The target is a heavy-metal-associated domain-containing protein from an Acidimicrobiia bacterium.

Target sequence: MEATKTDGSDAARDNSELWFDVSGMTCGSCAAHIEKVLSEQAGVAEVAVDLAANRARVKLDTPGPVDRLTEAVEEIGYGLTPV

Starting minibinder sequence: SRLRRMLRAITRQRRRMVRRASELIRKHPRNARAARAELERNRAEVAANFALIDRLIDRYPGDPEAQALIYRLQEERFADVREVNRRIIRIIRQ

Folding the sequences together gives this model.
Amino acid sequence: MEATKTDGSDAARDNSELWFDVSGMTCGSCAAHIEKVLSEQAGVAEVAVDLAANRARVKLDTPGPVDRLTEAVEEIGYGLTPV
Amino acid sequence: SRLRRMLRAITRQRRRMVRRASELIRKHPRNARAARAELERNRAEVAANFALIDRLIDRYPGDPEAQALIYRLQEERFADVREVNRRIIRIIRQ
């Protein structure tokens, strides 16, 4: 069980870090909404949305299909495209 | 009041988006090109609507009742729009 010196970080650091271009994000309220929706998706550990860069960074607990993230954001009226 | 007028305008825009999308789904249930065009139009309208919401928030700084009403409008909007967009996305992906 204590097979490695590293703590749970290795399992958590196996997390995919994904970057996306965001379409339609033109204001702080937009960015906040996208962040909330992405944070609600299963397997998402962290979300950072950068309004000025039109970018989102998503850190996953569990590797998963990018399509779920893209679809969730498209459902609320924005575009999300992997970088 | 001015806040109520602005909230009604946002509600009317939401209803227009939902009605237009519902009509497309009903009339063209397998036309992916029309569905994609509708999704792109919805993106532009969402952006315009949030710009309006930001102006409302800026007009009521430090007014938690006003901001609570604005955020409630955001929640109502997302429920309807999200549902029709989900159906549009299914048409695109068929």

Every structure and binding outcome described here is a computational prediction, not a measurement.

The first step changes Ile89→Leu in the binder's third helix, and predicted binding is weaker. Isoleucine lies against the target's Glu74 and Glu75, but the leucine variant cannot be placed reliably on the target, so no new contacts explain the loss. The starting design remains the incumbent, the best design so far.

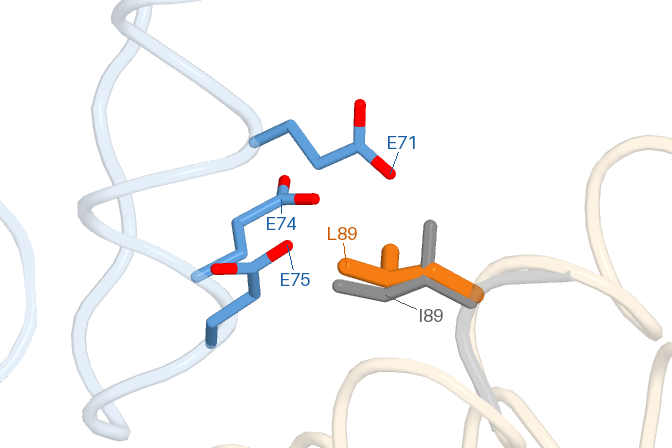
Ile89→Leu, overlaid on the earlier pose near target Glu71, Glu74 and Glu75, with the old side chain gray, the new one orange and target residues blue. Here and below, any dashes link polar atoms that lie close in one sampled model; some don't hold up in repeat predictions, and the text doesn't count them.

Phe50→Tyr, in the binder's second helix, leaves predicted affinity about the same. Phenylalanine rests on a target patch formed by Cys27, Ser29, Cys30, His33 and Tyr78. Tyrosine keeps most of this and hydrogen-bonds to His33 but loses Cys27, perhaps an even trade. Phenylalanine stays.

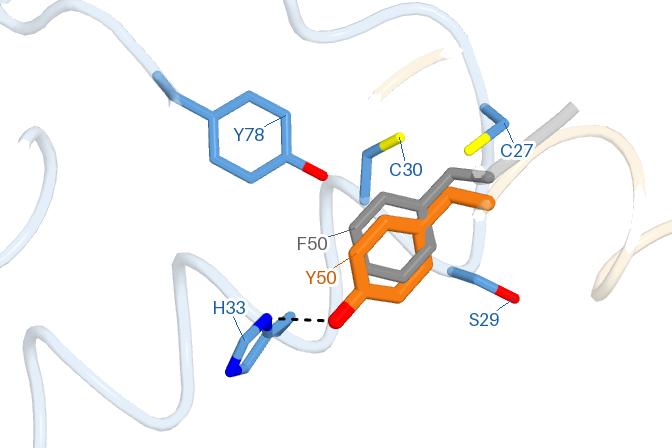
Phe50→Tyr beside target Cys27, Ser29, Cys30, His33 and Tyr78.

With Phe50→Arg, the modelled interface deteriorates. The variant has no dependable docked arrangement. A flexible, charged side chain is probably a poor substitute for a flat, nonpolar ring on this patch.

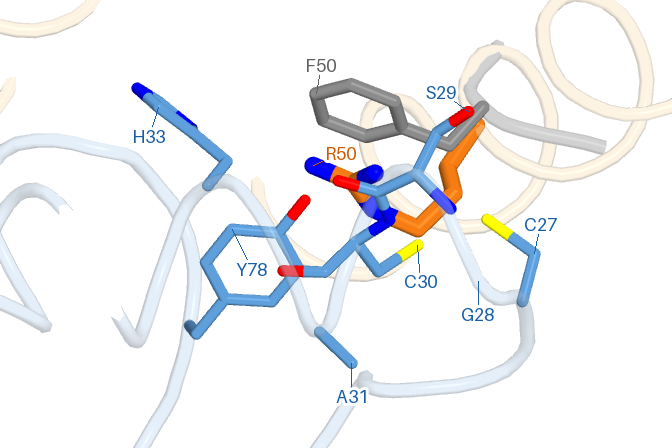
Phe50→Arg, overlaid on the earlier pose near target Cys27, Ser29, Cys30, His33 and Tyr78.

Next comes Ala51→Glu + Phe78→Leu, and predicted affinity is higher. Binder position 51, in the second helix, goes from grazing the target's Cys27 to grazing Thr26. In the third helix, leucine takes over phenylalanine's contact with target His33. Binder Arg93 gains a salt bridge to target Glu74, while binder Asp54 loses its contact with Cys27 and its hydrogen bonds to the Gly28 and Ser29 backbone. Neither change can be credited alone, and both enter the new incumbent.

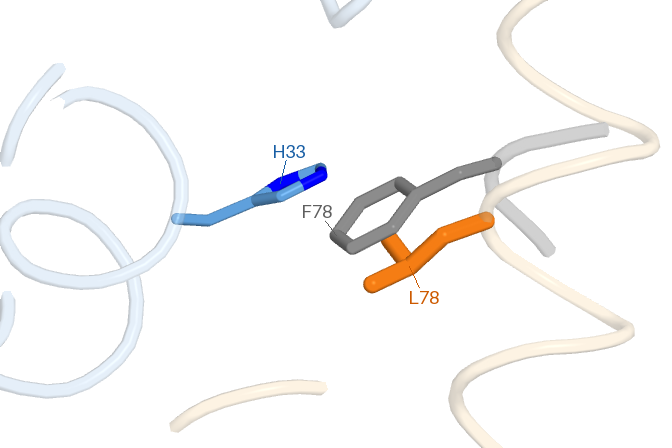
Phe78→Leu beside target His33.

Tried on this background, Phe50→Arg is again inferior by the score. The ring covers the target's Cys27, Ser29, Cys30 and His33, whereas arginine again leaves the binder's placement uncertain. The repeat suggests that the mismatch lies at this position itself.

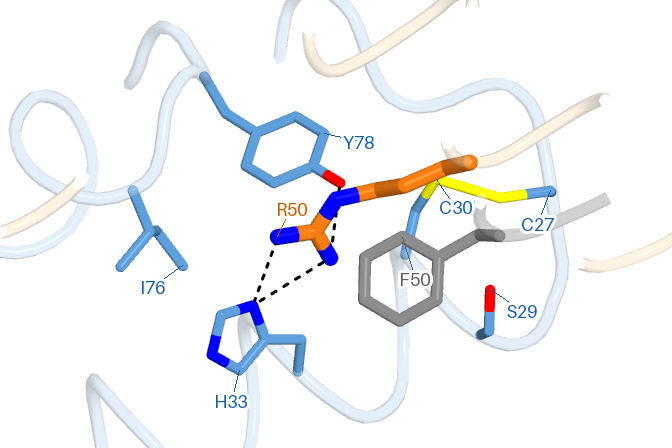
Phe50→Arg near target Cys27, Ser29, Cys30, His33, Ile76 and Tyr78.

Ile89→Leu returns, and this time the modelled interface improves. Leucine touches the target's Glu74 and Glu75 just as isoleucine does, and binder Arg43, in the second helix, gains a hydrogen bond to the backbone of target Gly24. The local contacts do not explain the reversal, but it shows that a change can fare differently once other positions have changed. Leu89 joins the incumbent.

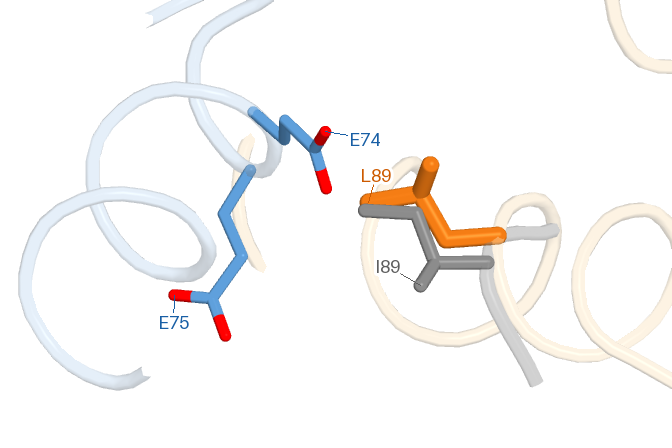
Ile89→Leu beside target Glu74 and Glu75.

Val81→Phe, in the binder's third helix, makes little difference to predicted binding. Valine only brushes the target's Glu75, while the larger ring reaches Ile76, and binder Arg43 adds a hydrogen bond to the backbone of target Gly77. Extra contact need not bring a gain, and valine is retained.

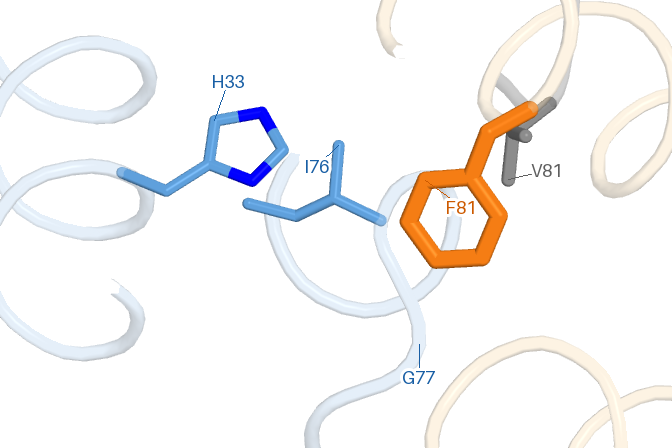
Val81→Phe near target His33, Ile76 and Gly77.

Predicted affinity is lower after Arg82→Lys, also in the third helix. Arginine forms salt bridges with the target's Glu40 and Glu75 and lies along Glu75 and Ile76. Lysine keeps only a faint touch on Glu75. The charge is the same, so arginine's longer reach and broad guanidinium group are probably what matter.

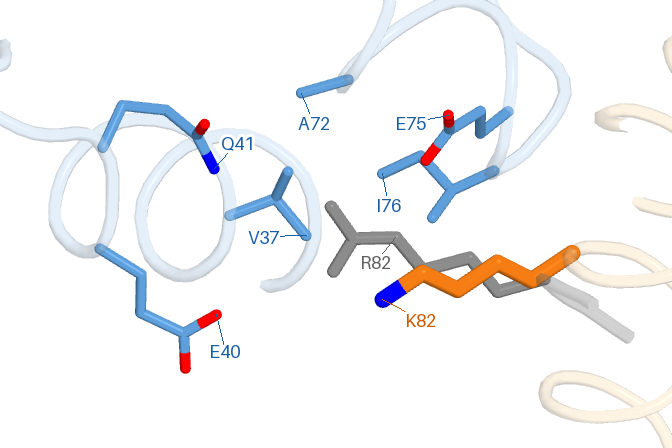
Arg82→Lys near target Val37, Glu40, Glu75 and Ile76.

The step Phe50→His gives weaker predicted binding. Histidine touches the target's Cys27 and Cys30 and hydrogen-bonds to Ser29 and Tyr78, but gives up phenylalanine's contact with His33. Binder Val46 gains contact with target Tyr78 and binder Glu51 bonds to Thr26, while binder Arg43 lets go of Gly24. The new hydrogen bonds seem not to repay the loss of a larger, nonpolar ring.

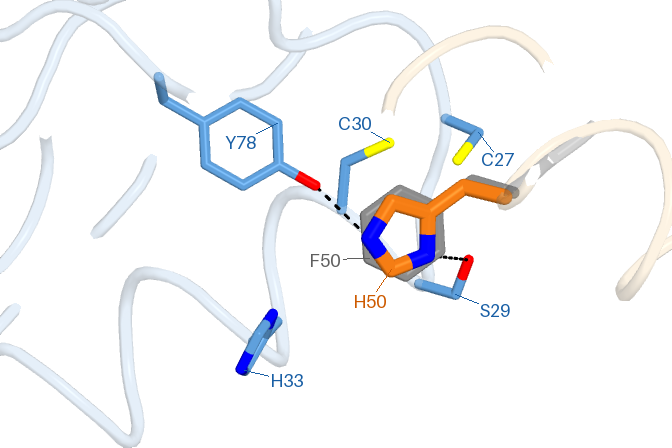
Phe50→His, with the old binder overlaid on the new pose, near target Cys27, Ser29, Cys30, His33 and Tyr78.

Phe50→Tyr, applied to the current incumbent, is inferior by the score. Tyrosine keeps the ring's contacts, adds target Cys27 and again hydrogen-bonds to His33. Binder Arg82 gains contact with target Val37, but binder Arg43 loses its bond to the Gly24 backbone. The local contacts do not explain the drop, but in neither background does the hydroxyl bring a net benefit.

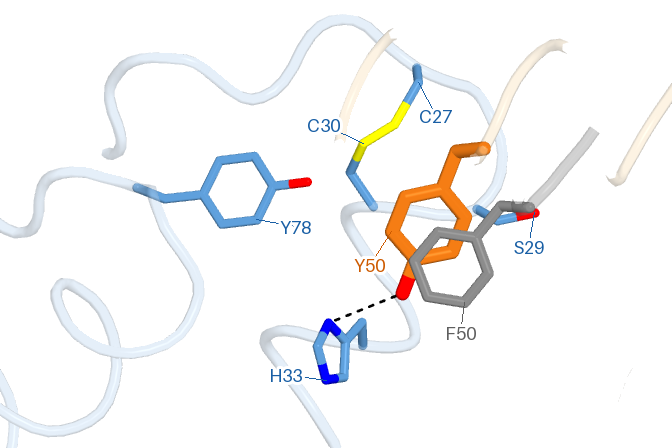
Phe50→Tyr among target Cys27, Ser29, Cys30, His33 and Tyr78.

Changing Arg86→Ala in the binder's third helix lowers predicted affinity. Alanine still touches the target's Glu75 but cannot form arginine's salt bridge with it, and binder Arg43 loses its hydrogen bond to target Gly24. This step removes both charge and bulk, so it cannot tell which one matters.

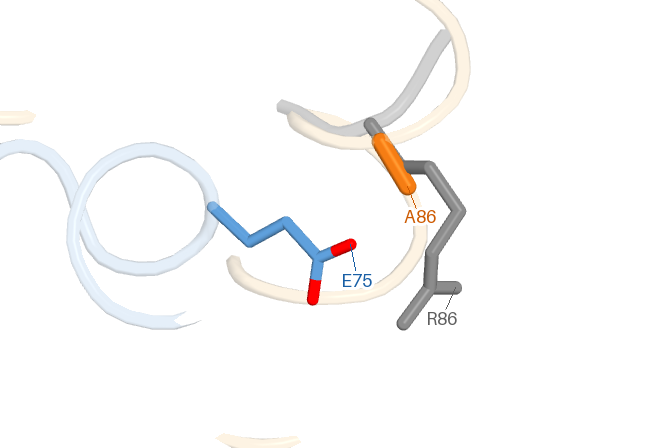
Arg86→Ala beside target Glu75.

With Leu78→Pro, the modelled interface deteriorates sharply. Leucine sits against the target's His33, and the proline variant finds no reliable position on the target. Proline lacks the backbone NH needed for helical hydrogen bonding, so it probably distorts the binder's third helix.

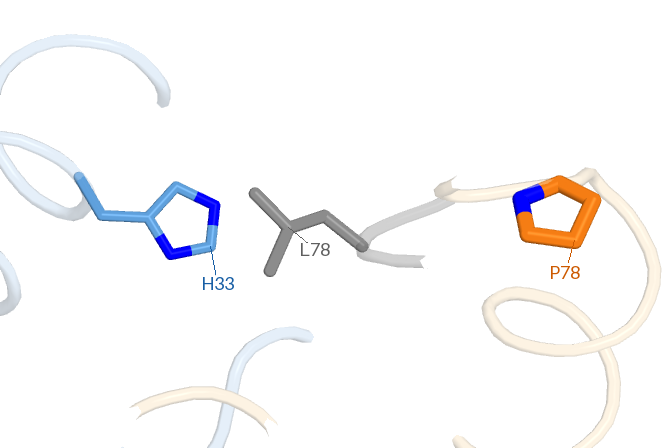
Leu78→Pro, overlaid on the earlier pose beside target His33.

Predicted binding is also weaker for Leu78→Arg. Arginine still meets the target's His33, but the surroundings shift. Binder Phe50 leaves His33 and gains target Tyr78, and binder Arg43 loses Gly24. New contacts from binder Val81 to target Ile76 and from binder Asn85 to the Glu74 backbone do not compensate. A nonpolar side chain appears to suit this spot better than a long, charged one.

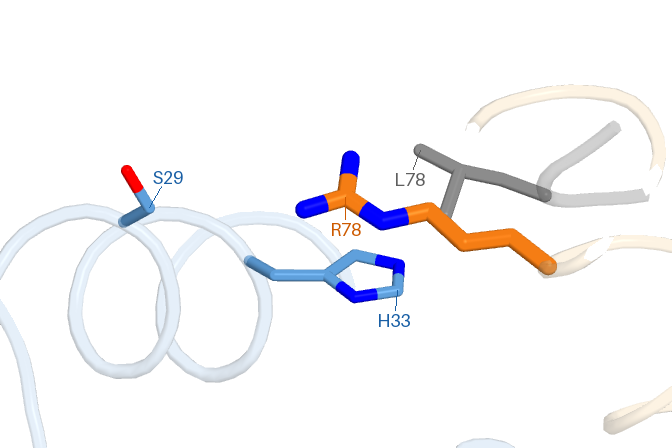
Leu78→Arg near target Ser29 and His33.

Arg86→Ile is superior by the score and becomes part of the incumbent. Isoleucine stays against the target's Glu75 without the salt bridge, and binder Arg82 loses its own bridge to target Glu40. Set beside the alanine result, this suggests that position 86 needs enough bulk to cover the glutamate's carbon chain, and that charge is dispensable.

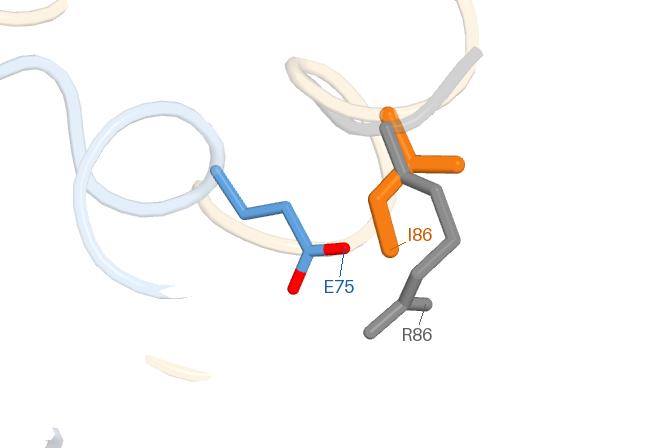
Arg86→Ile beside target Glu75.

After Leu39→Tyr in the binder's second helix, predicted affinity is higher. Leucine has no consistent contact with the target. Tyrosine hydrogen-bonds to the backbone of target Glu74 and rests against Gly77, whose lack of a side chain leaves room for a ring. Binder Arg43 trades its packing against Gly77 for a backbone hydrogen bond there, and binder Leu89 loses target Glu75. The longer reach plausibly extends the interface, and Tyr39 is carried forward.

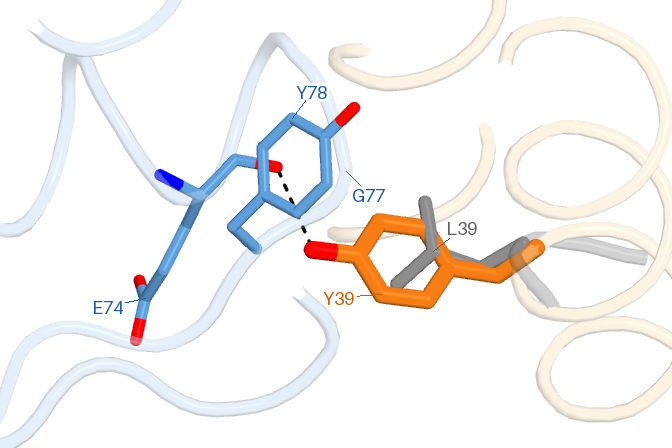
Leu39→Tyr near target Glu74, Gly77 and Tyr78.

The reversion Ile86→Arg weakens predicted binding. Arginine keeps the contact with target Glu75 and restores the salt bridge, yet isoleucine is again preferred. A surface salt bridge competes with water and restrains a flexible side chain, which may leave it worth less than a snug nonpolar contact.

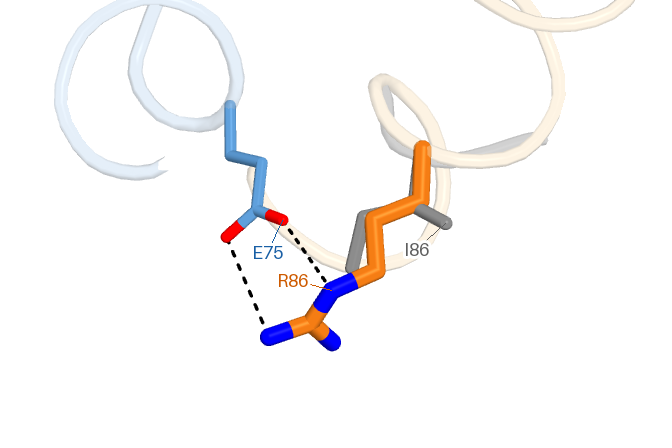
Ile86→Arg beside target Glu75.

Ile57→Lys, in the binder's second helix, makes predicted affinity much lower. Isoleucine has no lasting target contact, and lysine merely skims the target's Ser29. However, binder Phe50 loses Ser29 and Cys30, and binder Arg43 loses target Tyr78. Binder Asp54, Gln74 and Leu78 gain contacts with the target's Ser29 backbone, His33 and Ile76, respectively, without making up the loss. Ile57 may support the helix arrangement that positions Phe50.

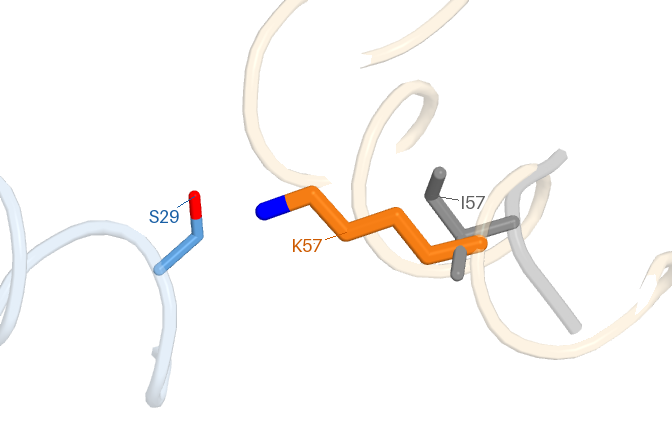
Ile57→Lys, with the old binder overlaid on the new pose, near target Ser29.

On the present incumbent, Val81→Phe is inferior by the score. The ring now only grazes the target's Glu75, as valine does, and binder Leu89 regains contact with that glutamate. These contacts do not account for the decline, but added bulk at position 81 has helped in neither background.

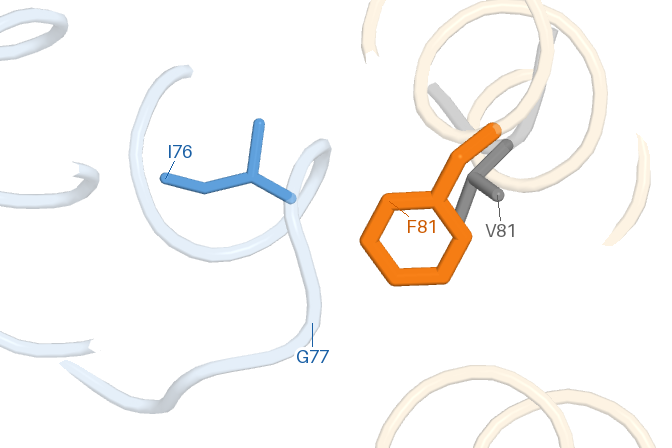
Val81→Phe near target Ile76 and Gly77.

For Asn85→Ser, in the binder's third helix, predicted binding is far weaker. Asparagine both touches the target's Glu75 and hydrogen-bonds to its backbone. Serine keeps the touch but loses the bond, probably because it is too short. Added contacts from binder Arg43 to target Gly77 and from binder Val46 to target Tyr78 do not offset this.

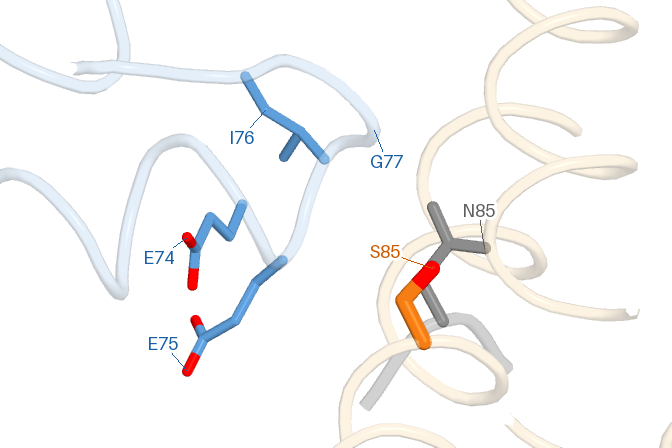
Asn85→Ser near target Glu74, Glu75, Ile76 and Gly77.

The best design overall is the incumbent carrying Leu39→Tyr + Ala51→Glu + Phe78→Leu + Arg86→Ile + Ile89→Leu. Its predicted binding is far stronger than the starting design's, and its interface is modelled with confidence.

Final sequence: SRLRRMLRAITRQRRRMVRRASELIRKHPRNARAARAEYERNRAEVAANFELIDRLIDRYPGDPEAQALIYRLQEERLADVREVNIRILRIIRQ

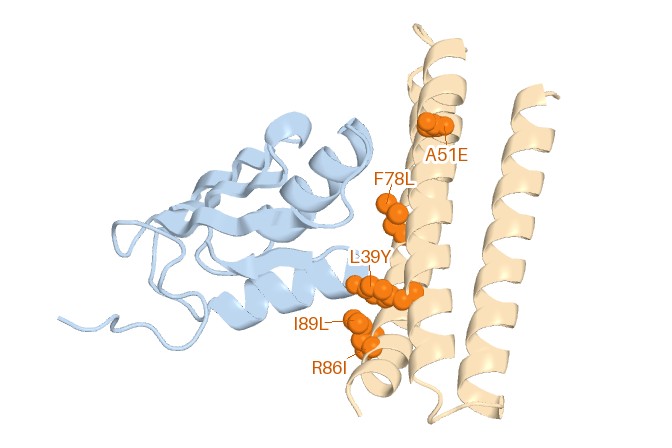
The final complex, with the target pale blue, the binder pale orange and side chains that differ from the start shown as orange spheres.

The predictions favor a binder that grips two regions of this target. At the target's Ser29, Cys30 and His33, they favor a nonpolar aromatic ring at binder position 50, with Leu78 also against His33 and Asp54 hydrogen-bonding to Ser29. Around the target's Glu74 to Tyr78, they favor side chains able to hydrogen-bond to the backbone: binder Tyr39 to Glu74, Asn85 to Glu75 and Arg43 to Gly77, with Arg43 also lying against Gly24 and Tyr78. The target's glutamates take a mix of partners, with salt bridges from binder Arg82 to Glu75 and Arg93 to Glu74, and nonpolar contact from Ile86 and Leu89.

In the binder, the predictions argue against polar or charged replacements for Phe50, proline or arginine at 78, lysine at 57 or 82, a bulky ring at 81, and very short side chains at 85 or 86. An added hydrogen bond or salt bridge does not guarantee higher predicted affinity, so each change is best judged in the design that will carry it.